User: How can a nanobody grip a site that mixes greasy side chains, charged arginines and exposed backbone? My target is an actinomycete polyketide synthase, possibly just one domain.

Target: MNRSLIVARIVPDAEERVADIFAESDRTDLPRVAGVLHRSLWRLGDLYVHMLETEQLGADAVETARQHPEFARVSERLRPYVTPYLSTWRSPKDAQAQRFYTWEAAK

Starting nanobody: QLQLVESGGGLVQAGGSMRLSCAASGFISNADMGWHRQAPGKQRELVAKITSGGTNYDDSVKGRFTISRDNTKNTVYLQMNSLKVEDTAVYYCAALRFEFGTNGSYWGQGTQVTVSS

Modelled complex:
Amino acid sequence: MNRSLIVARIVPDAEERVADIFAESDRTDLPRVAGVLHRSLWRLGDLYVHMLETEQLGADAVETARQHPEFARVSERLRPYVTPYLSTWRSPKDAQAQRFYTWEAAK
Amino acid sequence: QLQLVESGGGLVQAGGSMRLSCAASGFISNADMGWHRQAPGKQRELVAKITSGGTNYDDSVKGRFTISRDNTKNTVYLQMNSLKVEDTAVYYCAALRFEFGTNGSYWGQGTQVTVSS
């Protein structure tokens, strides 16, 4: 299981609309095809955090999802509400947080 | 897939003005939009950007260049005034959009701007 955080900005008062978009998408076979095990959406001010747990590495899961028609539909529907956090044109992966520490309790 | 097409480049004398246009094939009102340039033998550099937070300019063009957008036409502009020979470059329009799970970046093919003394 792999955990990923996707970071963006969210416009004011968009939480319900964004949640509805994902709820509709999550009723399709896209989560199963992409190997998504958990999705949750979080907001702090204008900061948007989308947490995924996936069977494959998060980048691979996103790339698999990109091949599905629902990916484009979700992307278009989110466009009025969710915008890039980092304004760099170097890498499309600038939306994915880099993990730099982890700890897990032993048995 | 978003397509960007630049226009408005050409030859202009130093001290002159020119407006570049970037026509987008789709919705750009929530995208970060930018103009970059690449002079011969140099790396591509950001010249101006327009985001939800406003506009930003490289110091070398501040006060001379203005980026703007017309969301009804899905078009971004770069107004270039008081042009200098060192502004000679290929100018590229770029868009950065949030796409499900990633950021998508899109680039035009560029338009040549040549400033003669």

Advisor: It must cover nonpolar surface without stranding polar groups away from water. All structures and binding changes here are computed, not measured. Numbering is sequential along each chain, not an antibody scheme, and mutations are always the binder's.

User: Can F100→E out-bind the starting design?

Advisor: Yes, it is predicted to, and it carries forward. In CDR3, glutamate keeps phenylalanine's contacts with target F22, F71, V74 and S75, loses L30, and adds a salt bridge to R39. That charge pairing may explain the gain, though contacts also shift elsewhere.

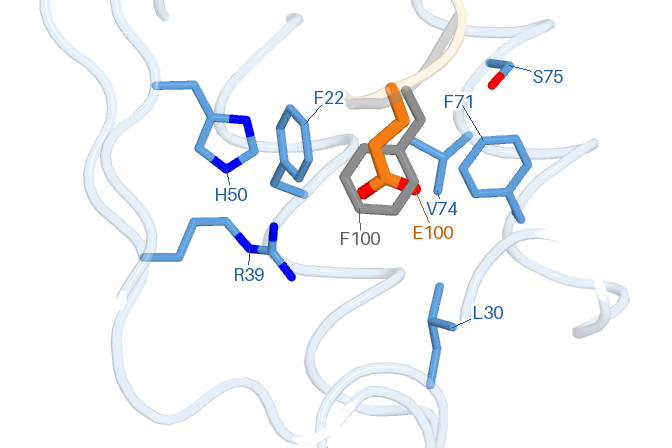
F100→E, old side chain gray and new orange, with target F22, R39, F71 and V74 in blue. Only one of the repeated predictions is pictured each time, with dashes for its possible hydrogen bonds; the text counts only contacts that most of the models share.

User: Does the N103→H mutant still hold on as well?

Advisor: No, its predicted hold is far weaker. The CDR3 asparagine rests against target P84 and A95 and hydrogen-bonds to the backbone of L86 and P92. Histidine yields no reliable complex, perhaps because its ring fits less well.

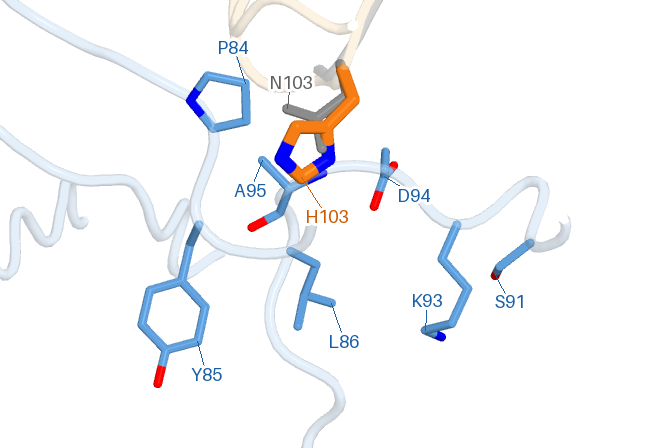
N103→H near target P84, L86 and A95.

User: Does G101→M undermine the best design so far?

Advisor: No, it keeps pace in the predictions, but isn't retained. Methionine preserves glycine's backbone hydrogen bond to target Q96 and reaches L52 and F71. Neighboring binder residues lose hydrogen bonds to target S75 and R66, possibly cancelling that gain.

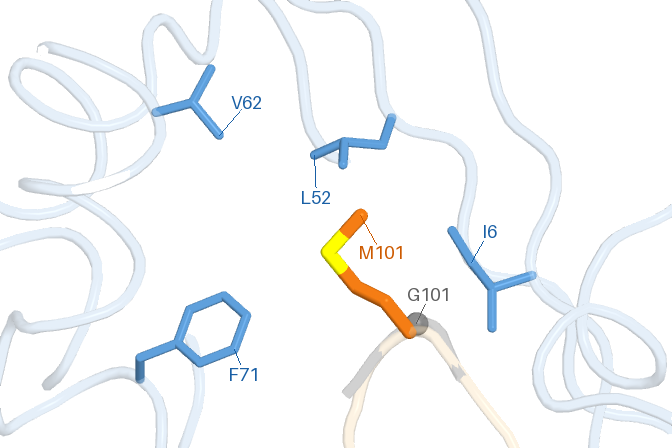
G101→M near target L52 and F71.

User: Before I order L96→Y, does it hurt binding?

Advisor: Yes, predicted binding suffers badly. This CDR3 leucine nestles against target P84, S87 and W89. The mutant cannot be placed with confidence, suggesting that tyrosine is too bulky there.

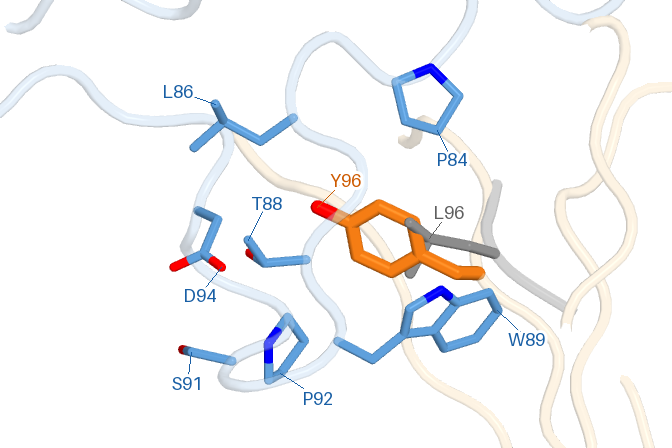
L96→Y beside target P84 and W89.

User: Can E99→N out-bind the best design so far?

Advisor: No, it is predicted to fall far short, with no dependable binding mode. The CDR3 glutamate forms a salt bridge with target R66, which a shorter, neutral amide cannot reproduce.

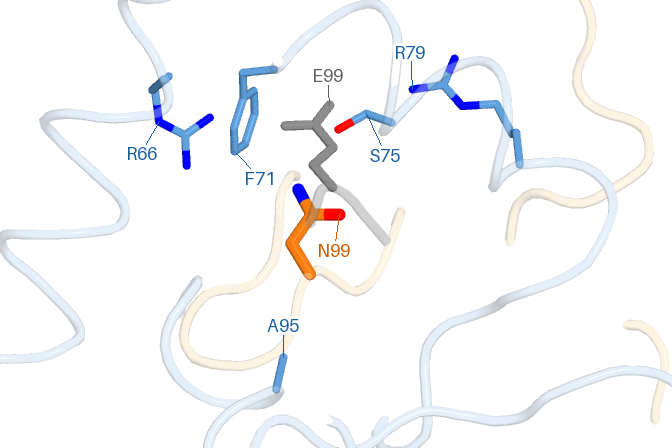
E99→N overlaid on the earlier pose, near target R66.

User: Does G101→M/N103→H keep its grip?

Advisor: No, its modelled grip is much poorer and its placement uncertain. Both original residues hydrogen-bond to target backbone. Histidine is the likelier cause, since it is damaging alone while methionine alone ties.

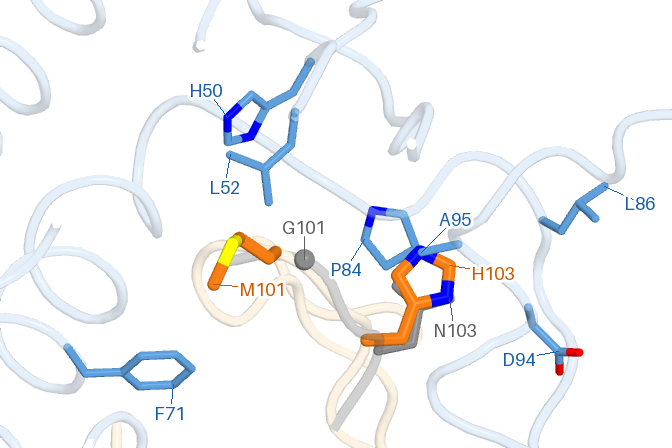
G101→M/N103→H with target L52, F71, P84 and A95.

User: Does M33→V undermine the interface?

Advisor: Yes, severely, with no convincing complex predicted. This CDR1 methionine only grazes target W89, so contacts don't explain the loss. It may support the nanobody's own fold.

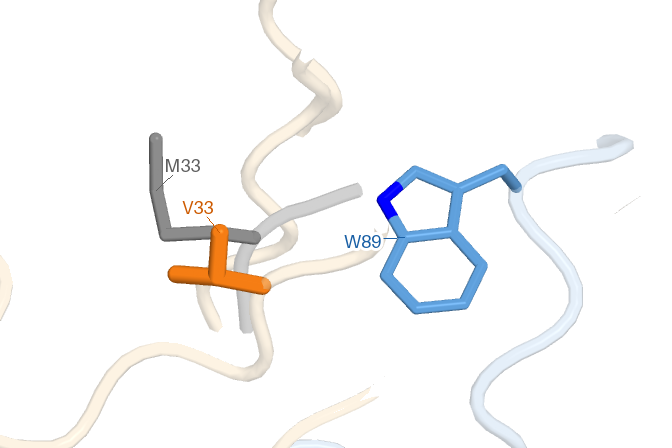
M33→V near target W89.

User: Before E99→Y goes on the order sheet, does it hurt?

Advisor: Yes, computed binding drops sharply, leaving no trustworthy structure. Like asparagine, tyrosine removes the charge facing target R66, so the acid probably matters in this design.

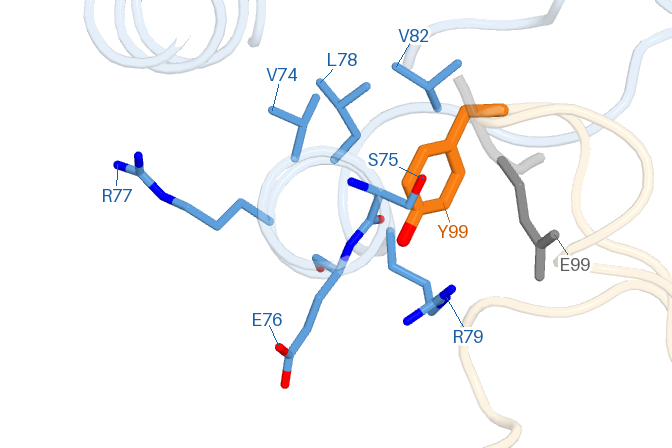
E99→Y overlaid on the earlier pose, near target S75 and R79.

User: Can N103→I/S105→F beat the best design so far?

Advisor: No, it falls far short in the predictions and finds no clear position. Isoleucine cannot make asparagine's side-chain hydrogen bond to target L86, while phenylalanine adds bulk where serine just brushes target W89. Either could be responsible.

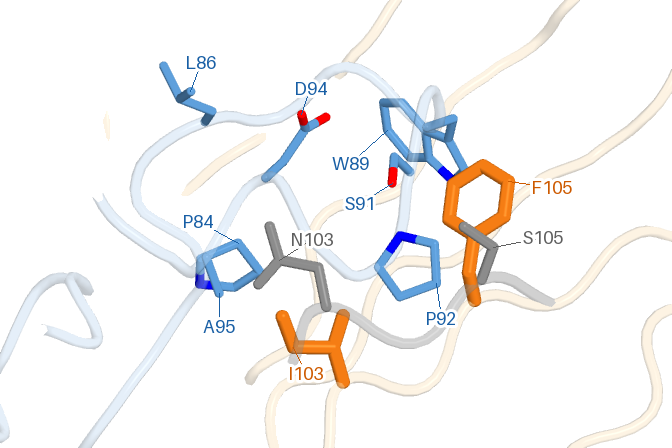
N103→I/S105→F overlaid on the earlier pose, near target L86 and W89.

User: Does L96→W hold on as well as leucine?

Advisor: No, it is expected to hold far less well, and its contacts are unresolved. As with tyrosine, a large ring probably crowds the space leucine fills beside target P84, S87 and W89.

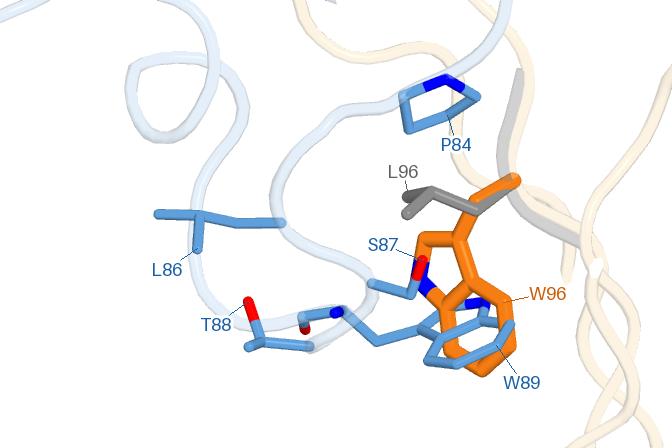
L96→W overlaid on the earlier pose, near target P84, S87 and W89.

User: Does A95→N undermine what already works?

Advisor: Yes, it greatly weakens predicted binding, with no credible arrangement. Binder A95, in CDR3, hydrogen-bonds through its backbone to target W89. A larger side chain might displace that backbone.

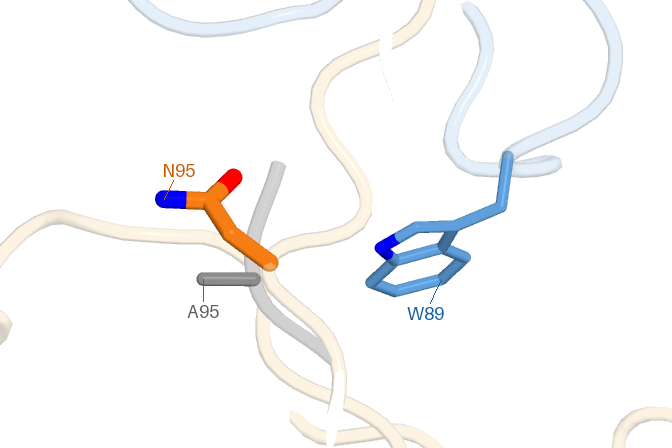
A95→N overlaid on the earlier pose, near target W89.

User: If I order N103→G, will binding suffer?

Advisor: Yes, heavily, and the predicted placement is unreliable. Glycine removes the side chain that meets target P84, L86 and A95, and may also loosen the loop.

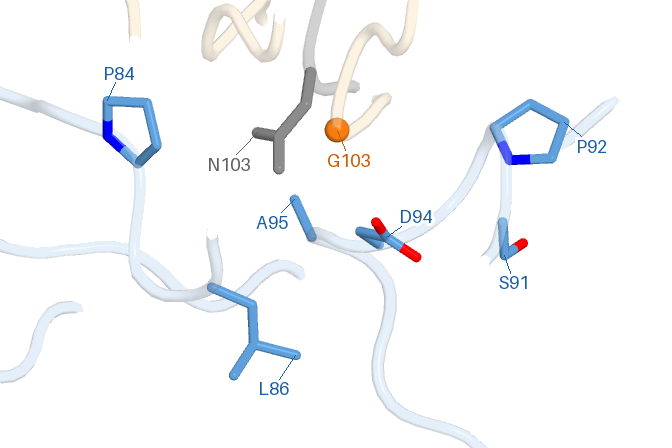
N103→G near target P84, L86 and A95.

User: Can D32→V out-bind the best design so far?

Advisor: Yes, it can in the predictions, and it joins F100→E. In CDR1, valine loses aspartate's hydrogen bond to target S87 but still lies against P84, S87 and W89. A nonpolar group plausibly suits those proline and tryptophan rings better than a charge. Binder K49 also gains a hydrogen bond to target S87, while binder L46 loses touch with target W89.

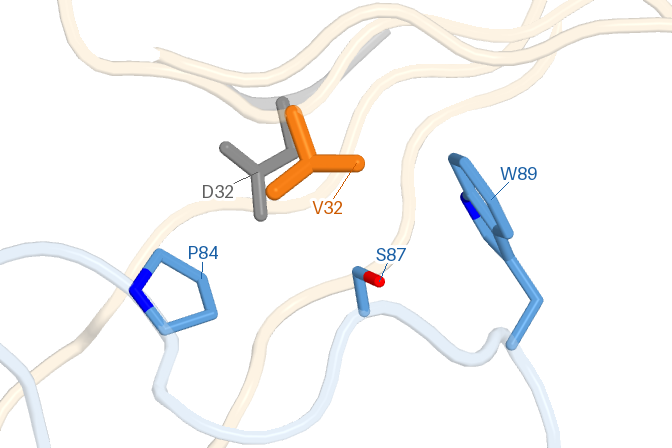
D32→V beside target P84, S87 and W89.

User: Does F27→R/F98→Q hold on just as well?

Advisor: No, its computed hold is far weaker, with no settled complex. Binder F27 has no consistent contact in this design, whereas F98 sits against target I6, A8, Y48, V82, T83 and A95. Putting polar glutamine on that largely hydrophobic patch is the likelier problem, but neither mutation is tested alone.

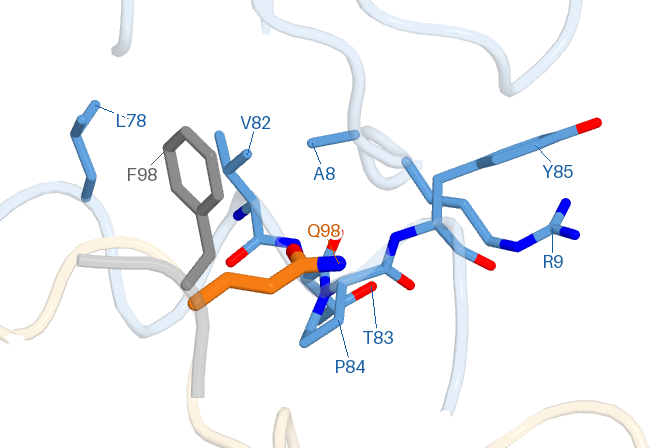
F98→Q overlaid on the earlier pose, near target A8, V82 and T83.

User: Does A95→Y undermine the best design so far?

Advisor: Yes, predicted binding is much worse and the geometry doubtful. Like asparagine, tyrosine may be too large to preserve alanine's backbone hydrogen bond to target W89.

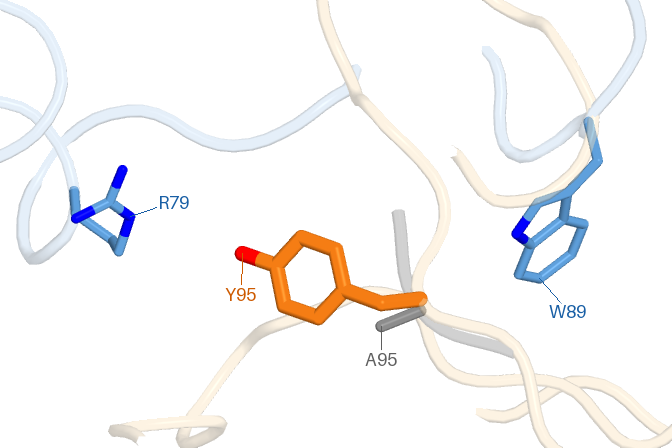
A95→Y overlaid on the earlier pose, near target R79 and W89.

User: Before I order G53→Q/E100→L, does it hurt binding?

Advisor: No, it is predicted to help, and both mutations carry forward. In CDR2, glutamine reaches target R9, where glycine has no lasting contact. Leucine gives up the salt bridge to target R39 but keeps F22, F71, V74 and the backbone hydrogen bond to S75, plausibly suiting that greasy patch without burying a charge. Binder N103 loses its hydrogen bond to target L86. Neither mutation can take sole credit.

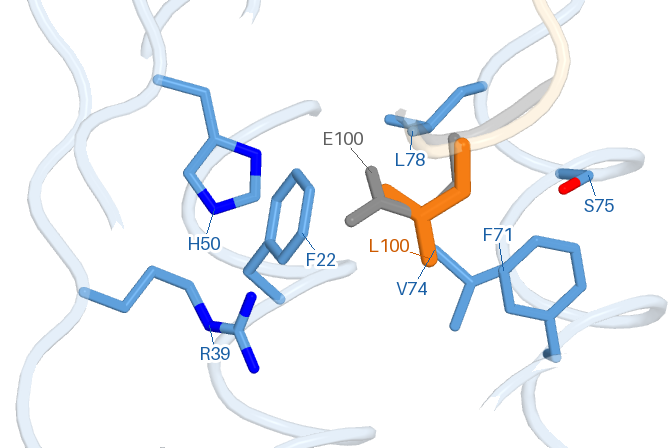
E100→L among target F22, R39, F71 and V74.

User: Can N103→H out-bind this updated design?

Advisor: No, it falls short in the predictions. Histidine keeps asparagine's contacts with target P84, P92 and A95 and adds packing against L86 and D94, so the contacts alone don't explain the decline.

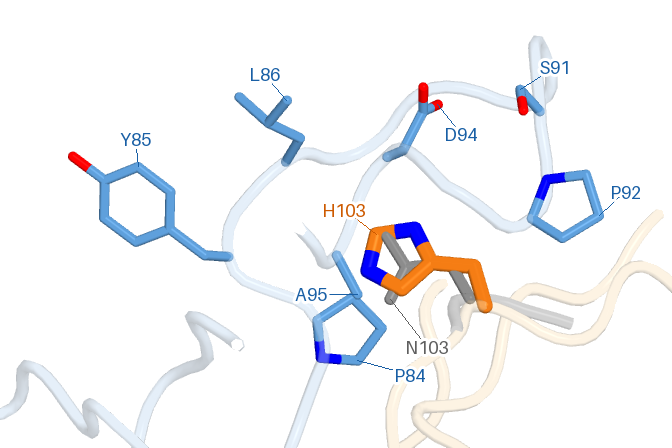
N103→H near target P84, L86, D94 and A95.

User: Does G101→M still hold on as well in this background?

Advisor: No, its modelled hold is now far weaker, with no reliable placement. Glycine's backbone bonds to target Q96 as before, so that contact doesn't explain the difference from the earlier tie. Perhaps the loop accommodates methionine less easily beside binder L100.

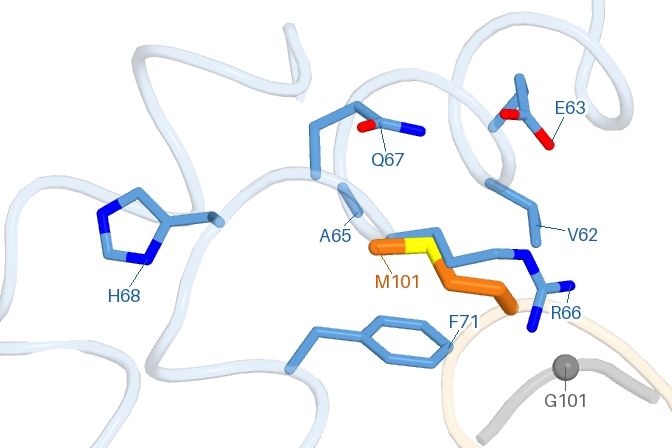
G101→M overlaid on the earlier pose, near target V62, R66 and F71.

User: Which design is best overall?

Advisor: The D32→V/G53→Q/F100→L mutant. It is predicted to bind far better than the start, with moderate confidence in its interface.

Its sequence: QLQLVESGGGLVQAGGSMRLSCAASGFISNAVMGWHRQAPGKQRELVAKITSQGTNYDDSVKGRFTISRDNTKNTVYLQMNSLKVEDTAVYYCAALRFELGTNGSYWGQGTQVTVSS

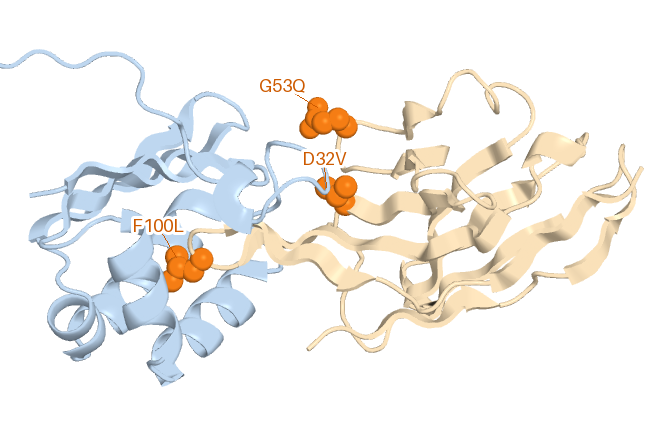
The final complex, target pale blue and binder pale orange, with side chains that differ from the start as orange spheres.

User: What does this target want from a binder?

Advisor: The predictions favor fitted hydrophobic contacts, mostly from CDR3. Binder F98 covers target I6, A8 and V82, while binder L96 and V32 meet target P84, S87 and W89. At binder position 100, facing target F22, F71 and V74, glutamate outranks phenylalanine, and leucine does better still when paired with binder Q53.

They also favor keeping the binder's small A95 and G101 and compact, polar N103, which all make backbone hydrogen bonds to the target. Binder M33 and acidic E99 are worth retaining, although the salt bridge to target R66 is not among the final model's contacts.

The predictions argue against large rings at binder position 96, extra bulk at 95, neutral replacements at 99, substitutions at 103 and probably a polar residue at 98. Extra contacts need not improve predicted binding, and a mutation tolerated in one background can be costly in another.